# Mutating a nanobody against a DinB-like protein

The target is a DinB-like domain-containing protein from Bacteroidota.

Target sequence: MYLKEPIVNLFAQLSELLKALTDDQFIKQIPIMSSATIGQHMRHIIEFYLALDQGYISGEVNYDQRKRDHAIETDRYFAIAKLQQIAASIEKPNHQLLLAANYTIANNDEFTVPSSYYRELVYNLEHTVHHMALIRIAVAEFSSISLPIDFGLAISTLKYRNECAQ

Starting nanobody, numbered sequentially along the chain: QVQLQESGGGLVQPGGSLRLSCAASGSISTFFQMGWYRQAPGKQRELVAAIFDDGKTYYADSVKGRFTISRDNAKNTVYLQMNSLKPEDTAVYYCTALDLSRYQGYWGQGTQVTVSS

The predicted pose of the binder on its target:
Amino acid sequence: MYLKEPIVNLFAQLSELLKALTDDQFIKQIPIMSSATIGQHMRHIIEFYLALDQGYISGEVNYDQRKRDHAIETDRYFAIAKLQQIAASIEKPNHQLLLAANYTIANNDEFTVPSSYYRELVYNLEHTVHHMALIRIAVAEFSSISLPIDFGLAISTLKYRNECAQ
Amino acid sequence: QVQLQESGGGLVQPGGSLRLSCAASGSISTFFQMGWYRQAPGKQRELVAAIFDDGKTYYADSVKGRFTISRDNAKNTVYLQMNSLKPEDTAVYYCTALDLSRYQGYWGQGTQVTVSS
């Protein structure tokens, strides 16, 4: 499966960062991010992948109805363990899925479109990159932690940037 | 080449106890994390307990106060003491180890724990 390596590389970068943070830094509200925390961004990343994993079993994924677990945003070691859980189950055959959303609270009508497991993995890869860009801003705001130059970059972008004459 | 080998699963009555063991062979240096996950039929694999290289532990809410994780780094072995077992603890239990430097996770083959009268 071609999508496993780029996703696992981002998880490695996130896990190294989370190990380097303090507990207080993980839950620190960052004004430039509208007072969001690194933990809240991690919870959003993790819960989307977990929702997809459940949707693989049921045949339908709905990120708006995902199970929420606030321990993810308050315990950085638990967040690392959840990333490992996701990585362990990510390599599966492609599978047709329905993507469902509910845009109205008052009408419970569900909007659905056809999708696939690999299509949703691509979405989750880009969603992860988006949150990592915000996490990079947070880390620069309150710490001296040095992020790798490739933090939050897809492998295809790294291959393009690293292309050189031999 | 790292391999994880679990032992200690089985059938037990509600309120009983089991102790799971998992030894890592062929290990590189100390793992960042060792732990136990479980999977009941038709459900996602879920974290039960983890122990980190600095001794910090984590437990799922459903097992807090009943389960205790420990590790012996000299033997690359992790243990799970499971007390006051309930039918909802019935699952296949998987041992894990994580080498964080390469984000290389290792998993055991699983051991069945069944809690029923």

Every structure and outcome here is computed, and none comes from a measurement.

## 1. Positions 58 and 103

The first mutant puts phenylalanine in place of the binder's Tyr58, in CDR2, and arginine in place of Tyr103, in CDR3. The pair is computed to be favorable, and this mutant becomes the current lead.

Tyr103 lies against a largely nonpolar target patch that includes Val8, Phe11 and Ala12. Arginine keeps the Ala12 contact, hydrogen-bonds to the target's Asn9 and forms salt bridges with its Glu16 and Asp150. Phe58 still touches the target's Phe78 and adds Asp75. Charge pairing plausibly helps, but this mutant alone cannot separate the two mutations.

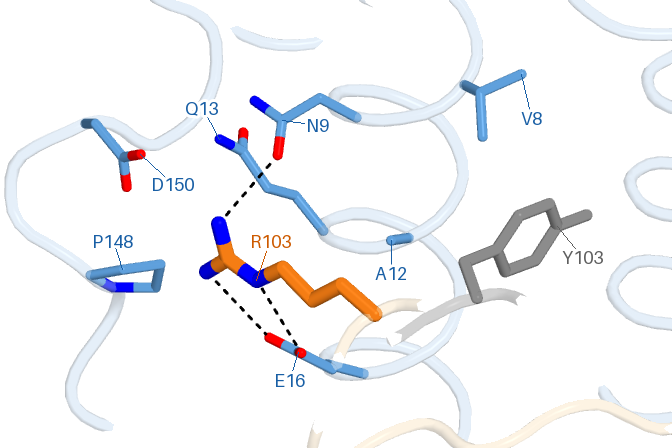
Arginine in place of Tyr103, with the old side chain gray, the new one orange, and target residues including Asn9, Glu16 and Asp150 blue. Each close-up shows one of several predicted models, with close polar atoms joined by dashes; the text goes by what most predictions agree on, which may be fewer bonds.

## 2. Position 33

With leucine in place of Gln33, in CDR1, the modelled interface improves greatly, and the mutation is carried forward.

Glutamine only grazes the target's Ile80, Ala81 and Gln84, whereas leucine settles against Ala81. The binder's Phe32 also gains the target's Tyr77, although binder residues Asp53 and Asp54 lose polar contacts. These shifts hardly explain so large a gain. One possibility is that a poorly paired amide is costly to bury here.

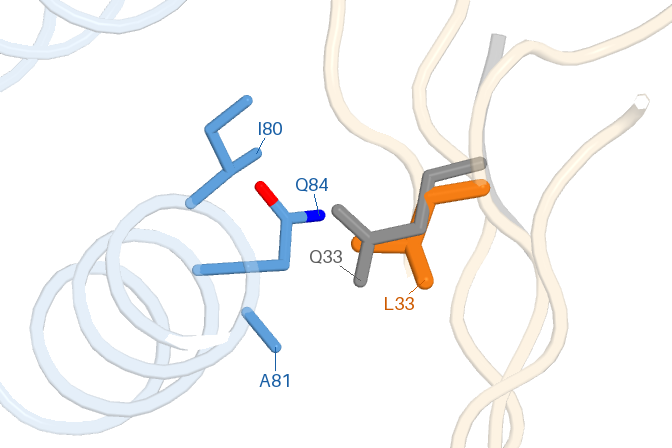
Leucine in place of Gln33, beside the target's Ile80, Ala81 and Gln84.

## 3. Position 53

Tryptophan in place of Asp53, in CDR2, is disfavored by the calculation, so aspartate stays.

In the current lead, Asp53 has no lasting partner on the target. The much larger indole merely brushes the target's Lys19, while the binder's Leu100 loses touch with the target's Glu16. The added bulk seems to find no useful surface.

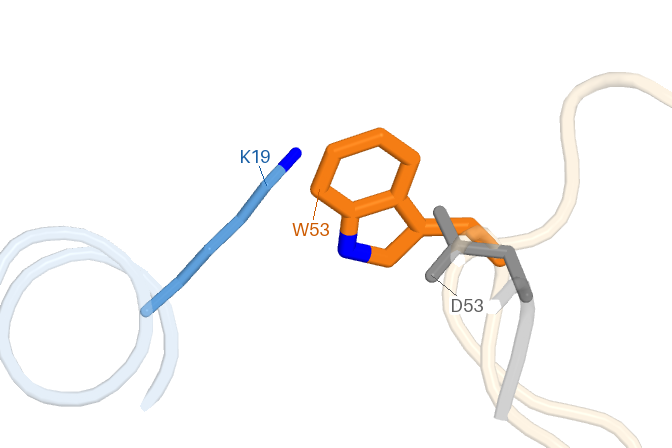
Tryptophan in place of Asp53, with the target's Lys19.

## 4. Position 105

Serine in place of Gly105, in CDR3, leaves the modelled interaction essentially unchanged and is not kept.

Both residues sit at the edge of contact with the target's Gln84, and the new hydroxyl finds no hydrogen bond across the interface.

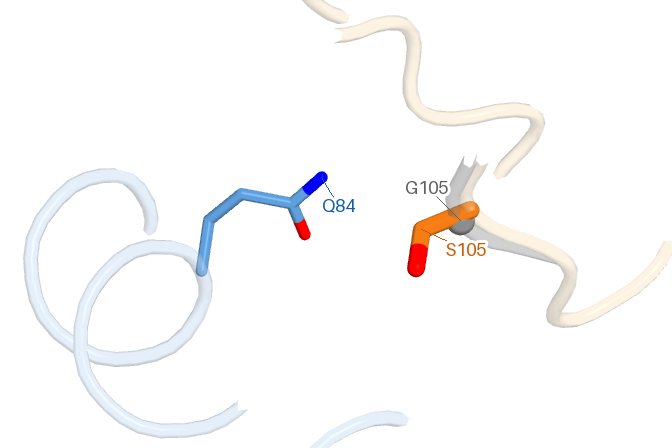
Serine in place of Gly105, near the target's Gln84.

## 5. Position 100

The mutant with glutamate in place of Leu100, in CDR3, is expected to be a much weaker binder and is set aside.

Leucine rests against Ser15, Glu16 and Lys19 on a target helix. The mutant cannot be placed reliably on the target, so its contacts are unknown. A carboxylate here would probably sacrifice nonpolar packing and repel the target's Glu16.

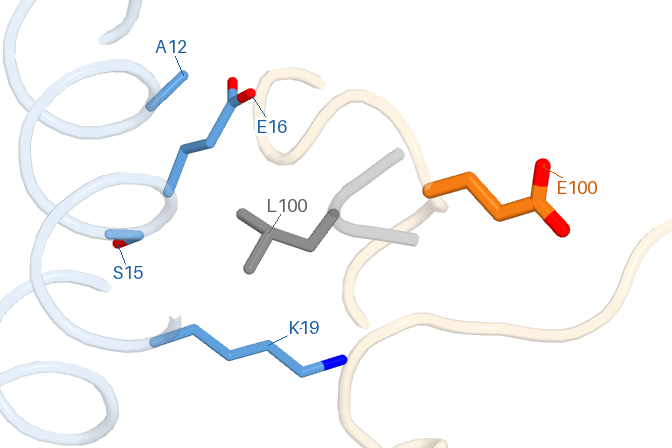
Glutamate in place of Leu100, with the target's Ala12, Ser15, Glu16 and Lys19.

## 6. Position 58

With isoleucine in place of Phe58, the modelled interaction gets stronger, and this mutant takes over as the current lead.

Phenylalanine touches the target's Asp75, Tyr77 and Phe78, and isoleucine keeps only the aromatic partners. Nearby, the binder's Phe52 gains the target's Ile80, and the binder's Asp54 recovers a hydrogen bond to Tyr77, though its Lys56 loses a salt bridge to Asp75. A smaller side chain may let CDR2 settle more comfortably.

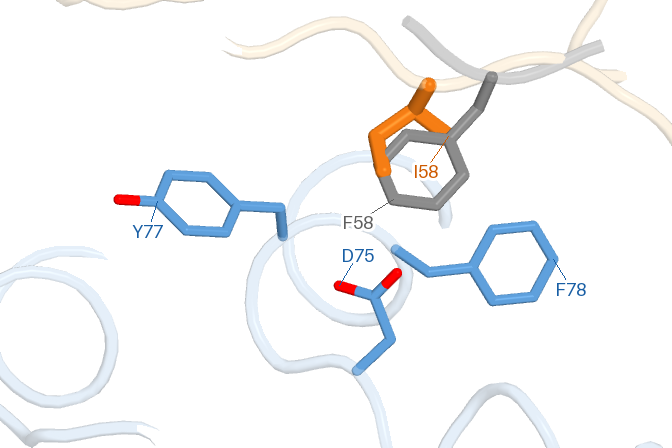
Isoleucine in place of Phe58, beside the target's Asp75, Tyr77 and Phe78.

## 7. Positions 96 and 100

Arginine in place of Thr96 and phenylalanine in place of Leu100, both in CDR3, are together computed to be strongly unfavorable. Neither is kept.

Arginine hydrogen-bonds to the target's Gln84, as threonine does, while phenylalanine trades the target's Ala12 for Lys19. In the binder's framework, Gln44 loses its hydrogen bonds to the target's Asp53 and Leu50 backbone. The larger side chains may shift the whole binder, but their separate effects are unknown.

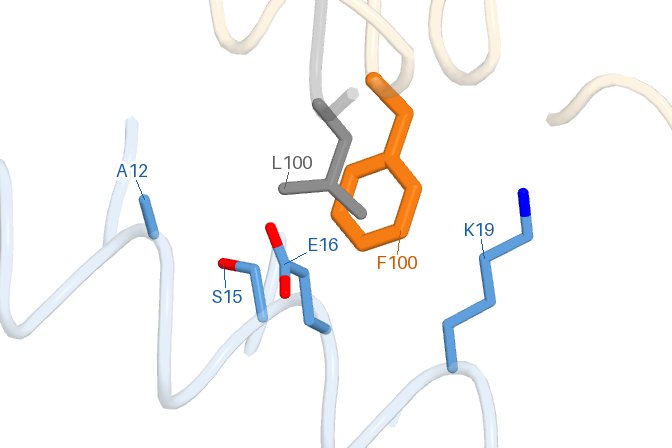
Phenylalanine in place of Leu100, with the target's Ala12, Ser15, Glu16 and Lys19.

## 8. Position 32

Tyrosine in place of Phe32, in CDR1, is computed to be about neutral, and the current lead stands.

Either ring lies against the target's Lys19 and Ile80, so the hydroxyl appears to add little. The salt bridge from the binder's Arg103 to the target's Asp150 disappears without an evident penalty.

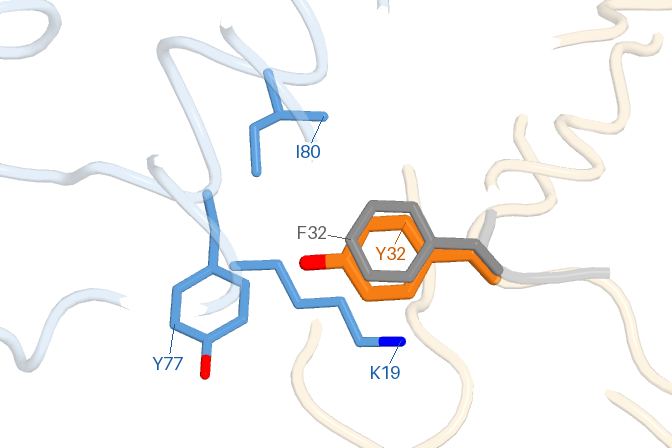
Tyrosine in place of Phe32, near the target's Lys19, Tyr77 and Ile80.

## 9. Position 52

With tryptophan in place of Phe52, in CDR2, the modelled interface deteriorates, so phenylalanine remains.

The bigger ring reaches the same target residues, Tyr77 and Ile80, while the backbone of the binder's Leu47 loses its hydrogen bond to the target's Gln85. Perhaps phenylalanine already fills the space and extra bulk nudges the framework away.

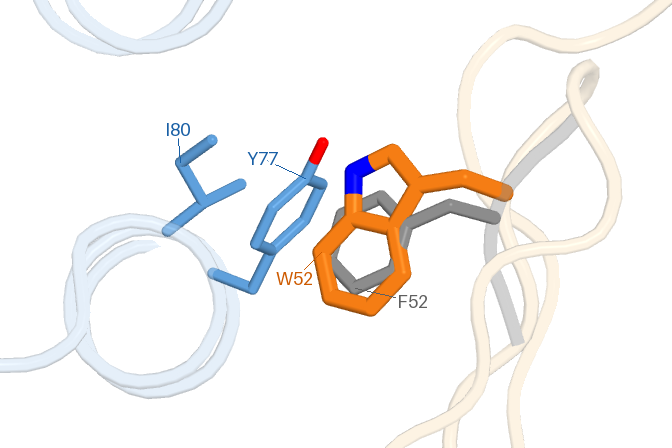
Tryptophan in place of Phe52, beside the target's Tyr77 and Ile80.

## 10. Positions 56 and 100

This mutant combines arginine in place of Lys56, in CDR2, with phenylalanine in place of Leu100. It is expected to be a weaker binder and is dropped.

Arginine keeps lysine's contact with the target's Tyr77 and adds a salt bridge to its Asp23, but also approaches its positively charged Arg76. Phe100 again swaps the target's Ala12 for Lys19, and the binder's Gln44 again loses its bond to the target's Leu50 backbone. Repulsion, bulk or both could be responsible.

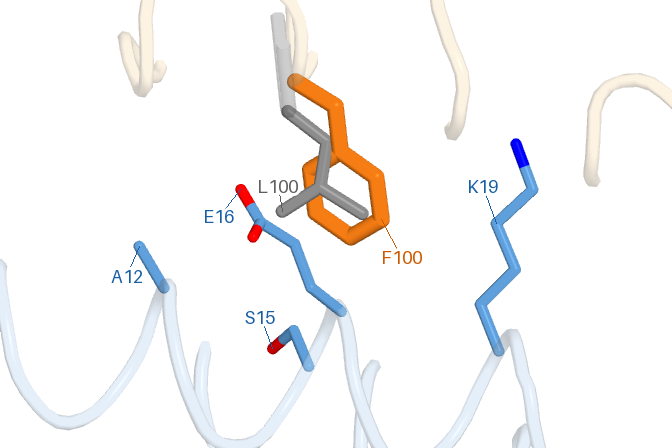
Phenylalanine in place of Leu100, alongside the target's Ala12, Ser15, Glu16 and Lys19.

## 11. Position 103

Tyrosine in place of Arg103 restores the starting residue. The mutation is computed to be unfavorable, and arginine stays.

The ring touches the target's Val8, Phe11 and Ala12, but gives up the hydrogen bond to Asn9 and the salt bridges to Glu16 and Asp150. Because position 103 changes alone here, this comparison supports arginine in its own right, probably through its match to those acidic residues.

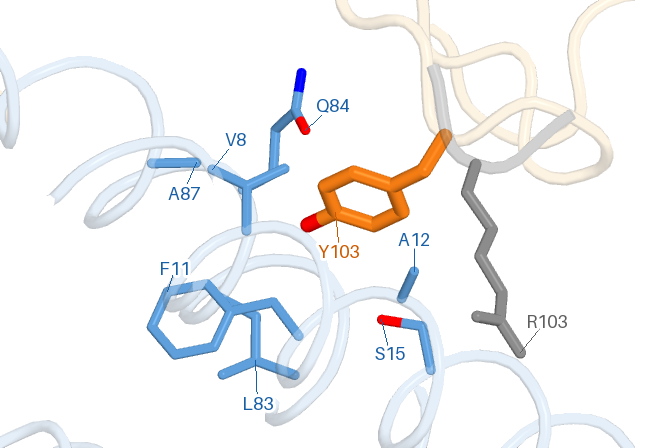
Tyrosine in place of Arg103, with target residues including Val8, Phe11 and Ala12.

## 12. Position 33

Valine in place of Leu33 is neither favored nor disfavored by the calculation, so leucine is retained.

In the current lead, leucine only skims the target's Ile80, Ala81 and Gln84, and the shorter valine makes no persistent contact. This suggests that the earlier gain owes more to removing glutamine than to any particular leucine contact.

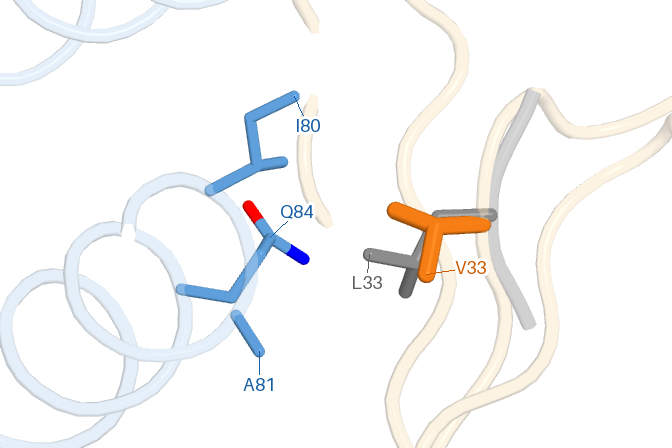
Valine in place of Leu33, with the target's Ile80, Ala81 and Gln84.

## 13. Position 100

With tyrosine in place of Leu100, the modelled interaction gets weaker, and the current lead is unchanged.

Leucine covers the target's Ala12, Ser15 and Glu16, whereas tyrosine retains only Glu16. The binder's Arg103 also loses its salt bridge to that glutamate. A long, rigid ring seems to fit this helix less well than a compact branched chain.

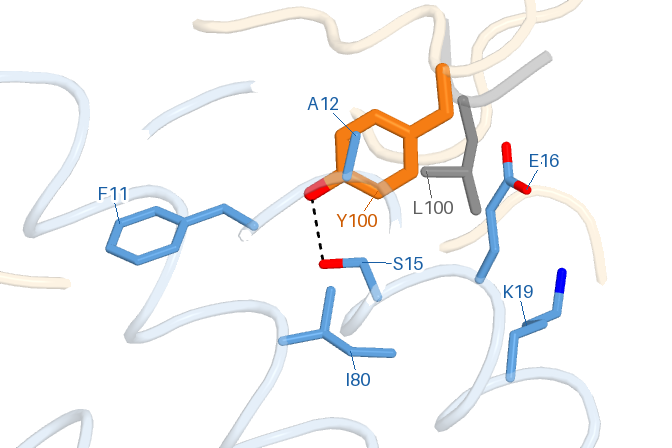
Tyrosine in place of Leu100, with target residues including Ala12, Ser15 and Glu16.

## 14. Position 97

Methionine in place of Ala97, in CDR3, leaves the modelled interface about as good as before and is not adopted.

Despite its length, methionine comes only marginally into contact with the target's Gln84, just as alanine does. The side chain probably points away from the target.

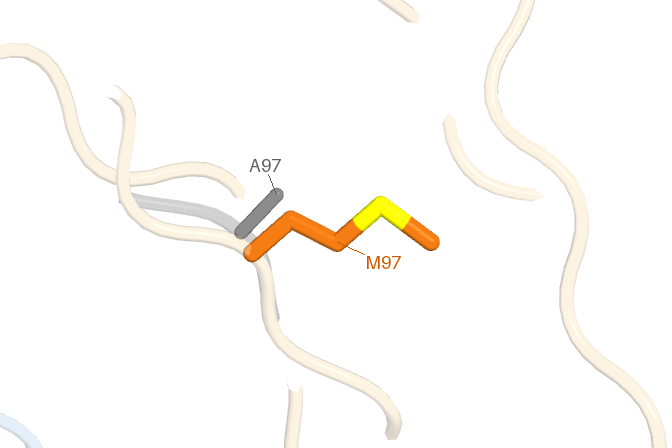
Methionine in place of Ala97, with no target residue close enough to be drawn.

## 15. Positions 32 and 52

Leucine in place of Phe32, together with glutamate in place of Phe52, is heavily disfavored by the calculation. Both phenylalanines stay.

In the current lead, both rings touch the target's Ile80, with Phe32 also reaching its Lys19 and Phe52 its Tyr77. The mutant has no trustworthy bound arrangement to inspect. Removing the rings and bringing a charge to this largely nonpolar patch is a likely cause, though neither mutation is tested alone.

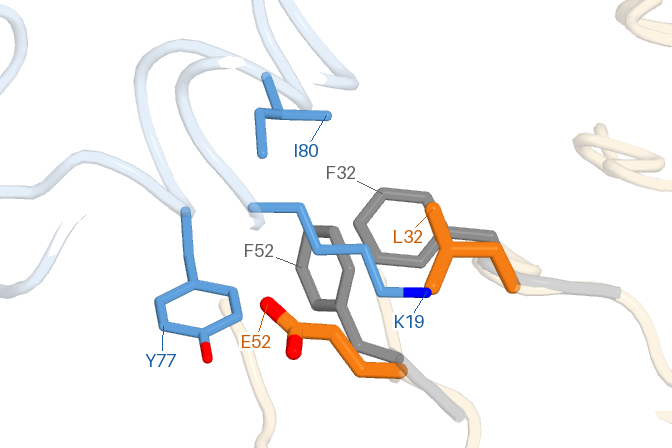
Leucine in place of Phe32 and glutamate in place of Phe52, laid onto the current lead's pose beside the target's Lys19, Tyr77 and Ile80.

## 16. Position 33

The mutant with methionine in place of Leu33 is expected to bind about as well as the current lead and does not replace it.

Methionine makes fuller contact than leucine with the target's Ala81 and Gln84, to no clear benefit. Nonpolar character seems to matter more here than reach.

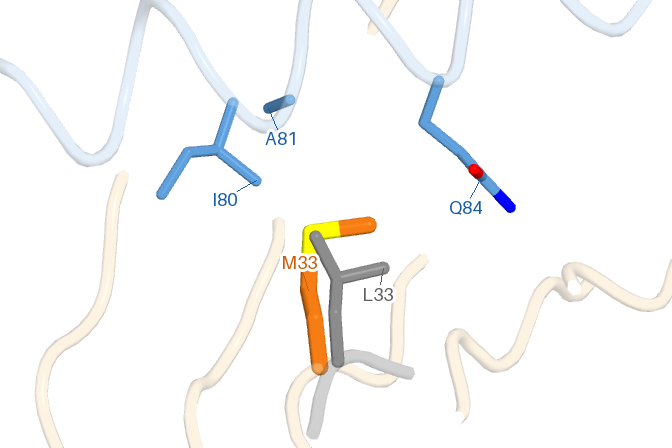
Methionine in place of Leu33, beside the target's Ile80, Ala81 and Gln84.

## 17. Position 58

With asparagine in place of Ile58, the modelled interaction holds steady, and isoleucine is kept.

Asparagine gives up the target's Tyr77, still touches Phe78, and hydrogen-bonds to Asp75 and the Phe78 backbone. These polar contacts may offset the lost packing, suggesting that modest size matters more here than hydrophobicity.

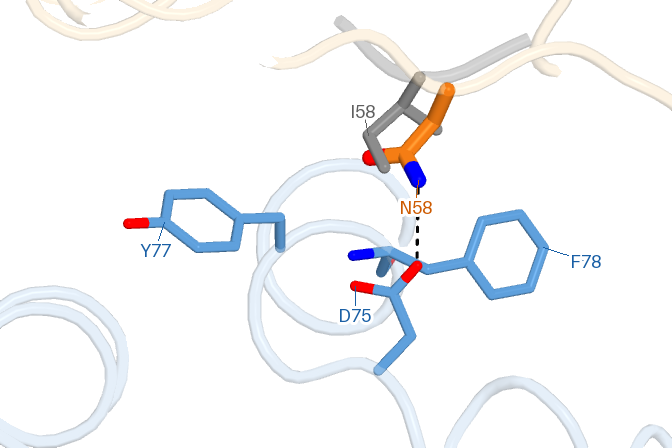
Asparagine in place of Ile58, near the target's Asp75, Tyr77 and Phe78.

## What this target wants from a binder

The best design is mutant 6, with leucine in place of Gln33, isoleucine in place of Tyr58 and arginine in place of Tyr103. Its interface is predicted with confidence, and it is expected to be a much stronger binder than the starting nanobody.

Final sequence: QVQLQESGGGLVQPGGSLRLSCAASGSISTFFLMGWYRQAPGKQRELVAAIFDDGKTIYADSVKGRFTISRDNAKNTVYLQMNSLKPEDTAVYYCTALDLSRRQGYWGQGTQVTVSS

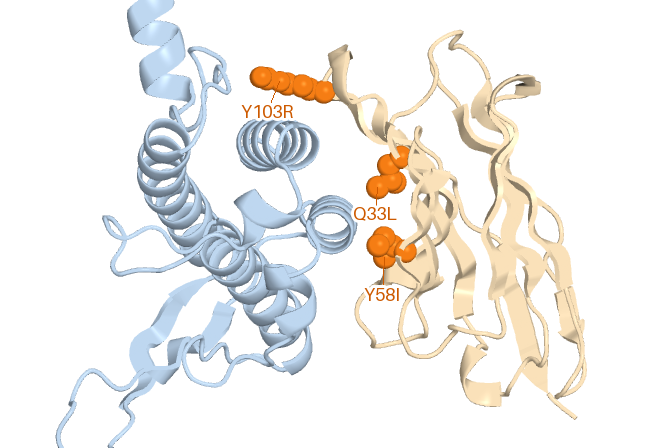
The whole final complex, with the target pale blue, the binder pale orange, and side chains that differ from the start as orange spheres.

The predictions favor a binder that covers the target's Tyr77, Phe78 and Ile80 with moderately sized side chains. On the binder, that means phenylalanine or tyrosine at 32, phenylalanine at 52, and isoleucine or asparagine at 58. Position 33 does best when nonpolar, with leucine, valine and methionine performing similarly.

Along the target helix bearing Asn9, Ala12 and Glu16, the calculations favor leucine at binder position 100 and positively charged arginine at 103. The binder's framework residues Tyr37, Gln44, Arg45, Leu47 and Trp107 also carry the modelled interface, although no mutant tests them.

The predictions argue against glutamate or tyrosine at binder position 100 and tryptophan at 52 or 53. Phenylalanine at 100, arginine at 56 or 96, leucine at 32 and glutamate at 52 appear only in disfavored pairs, so the case against each is less certain.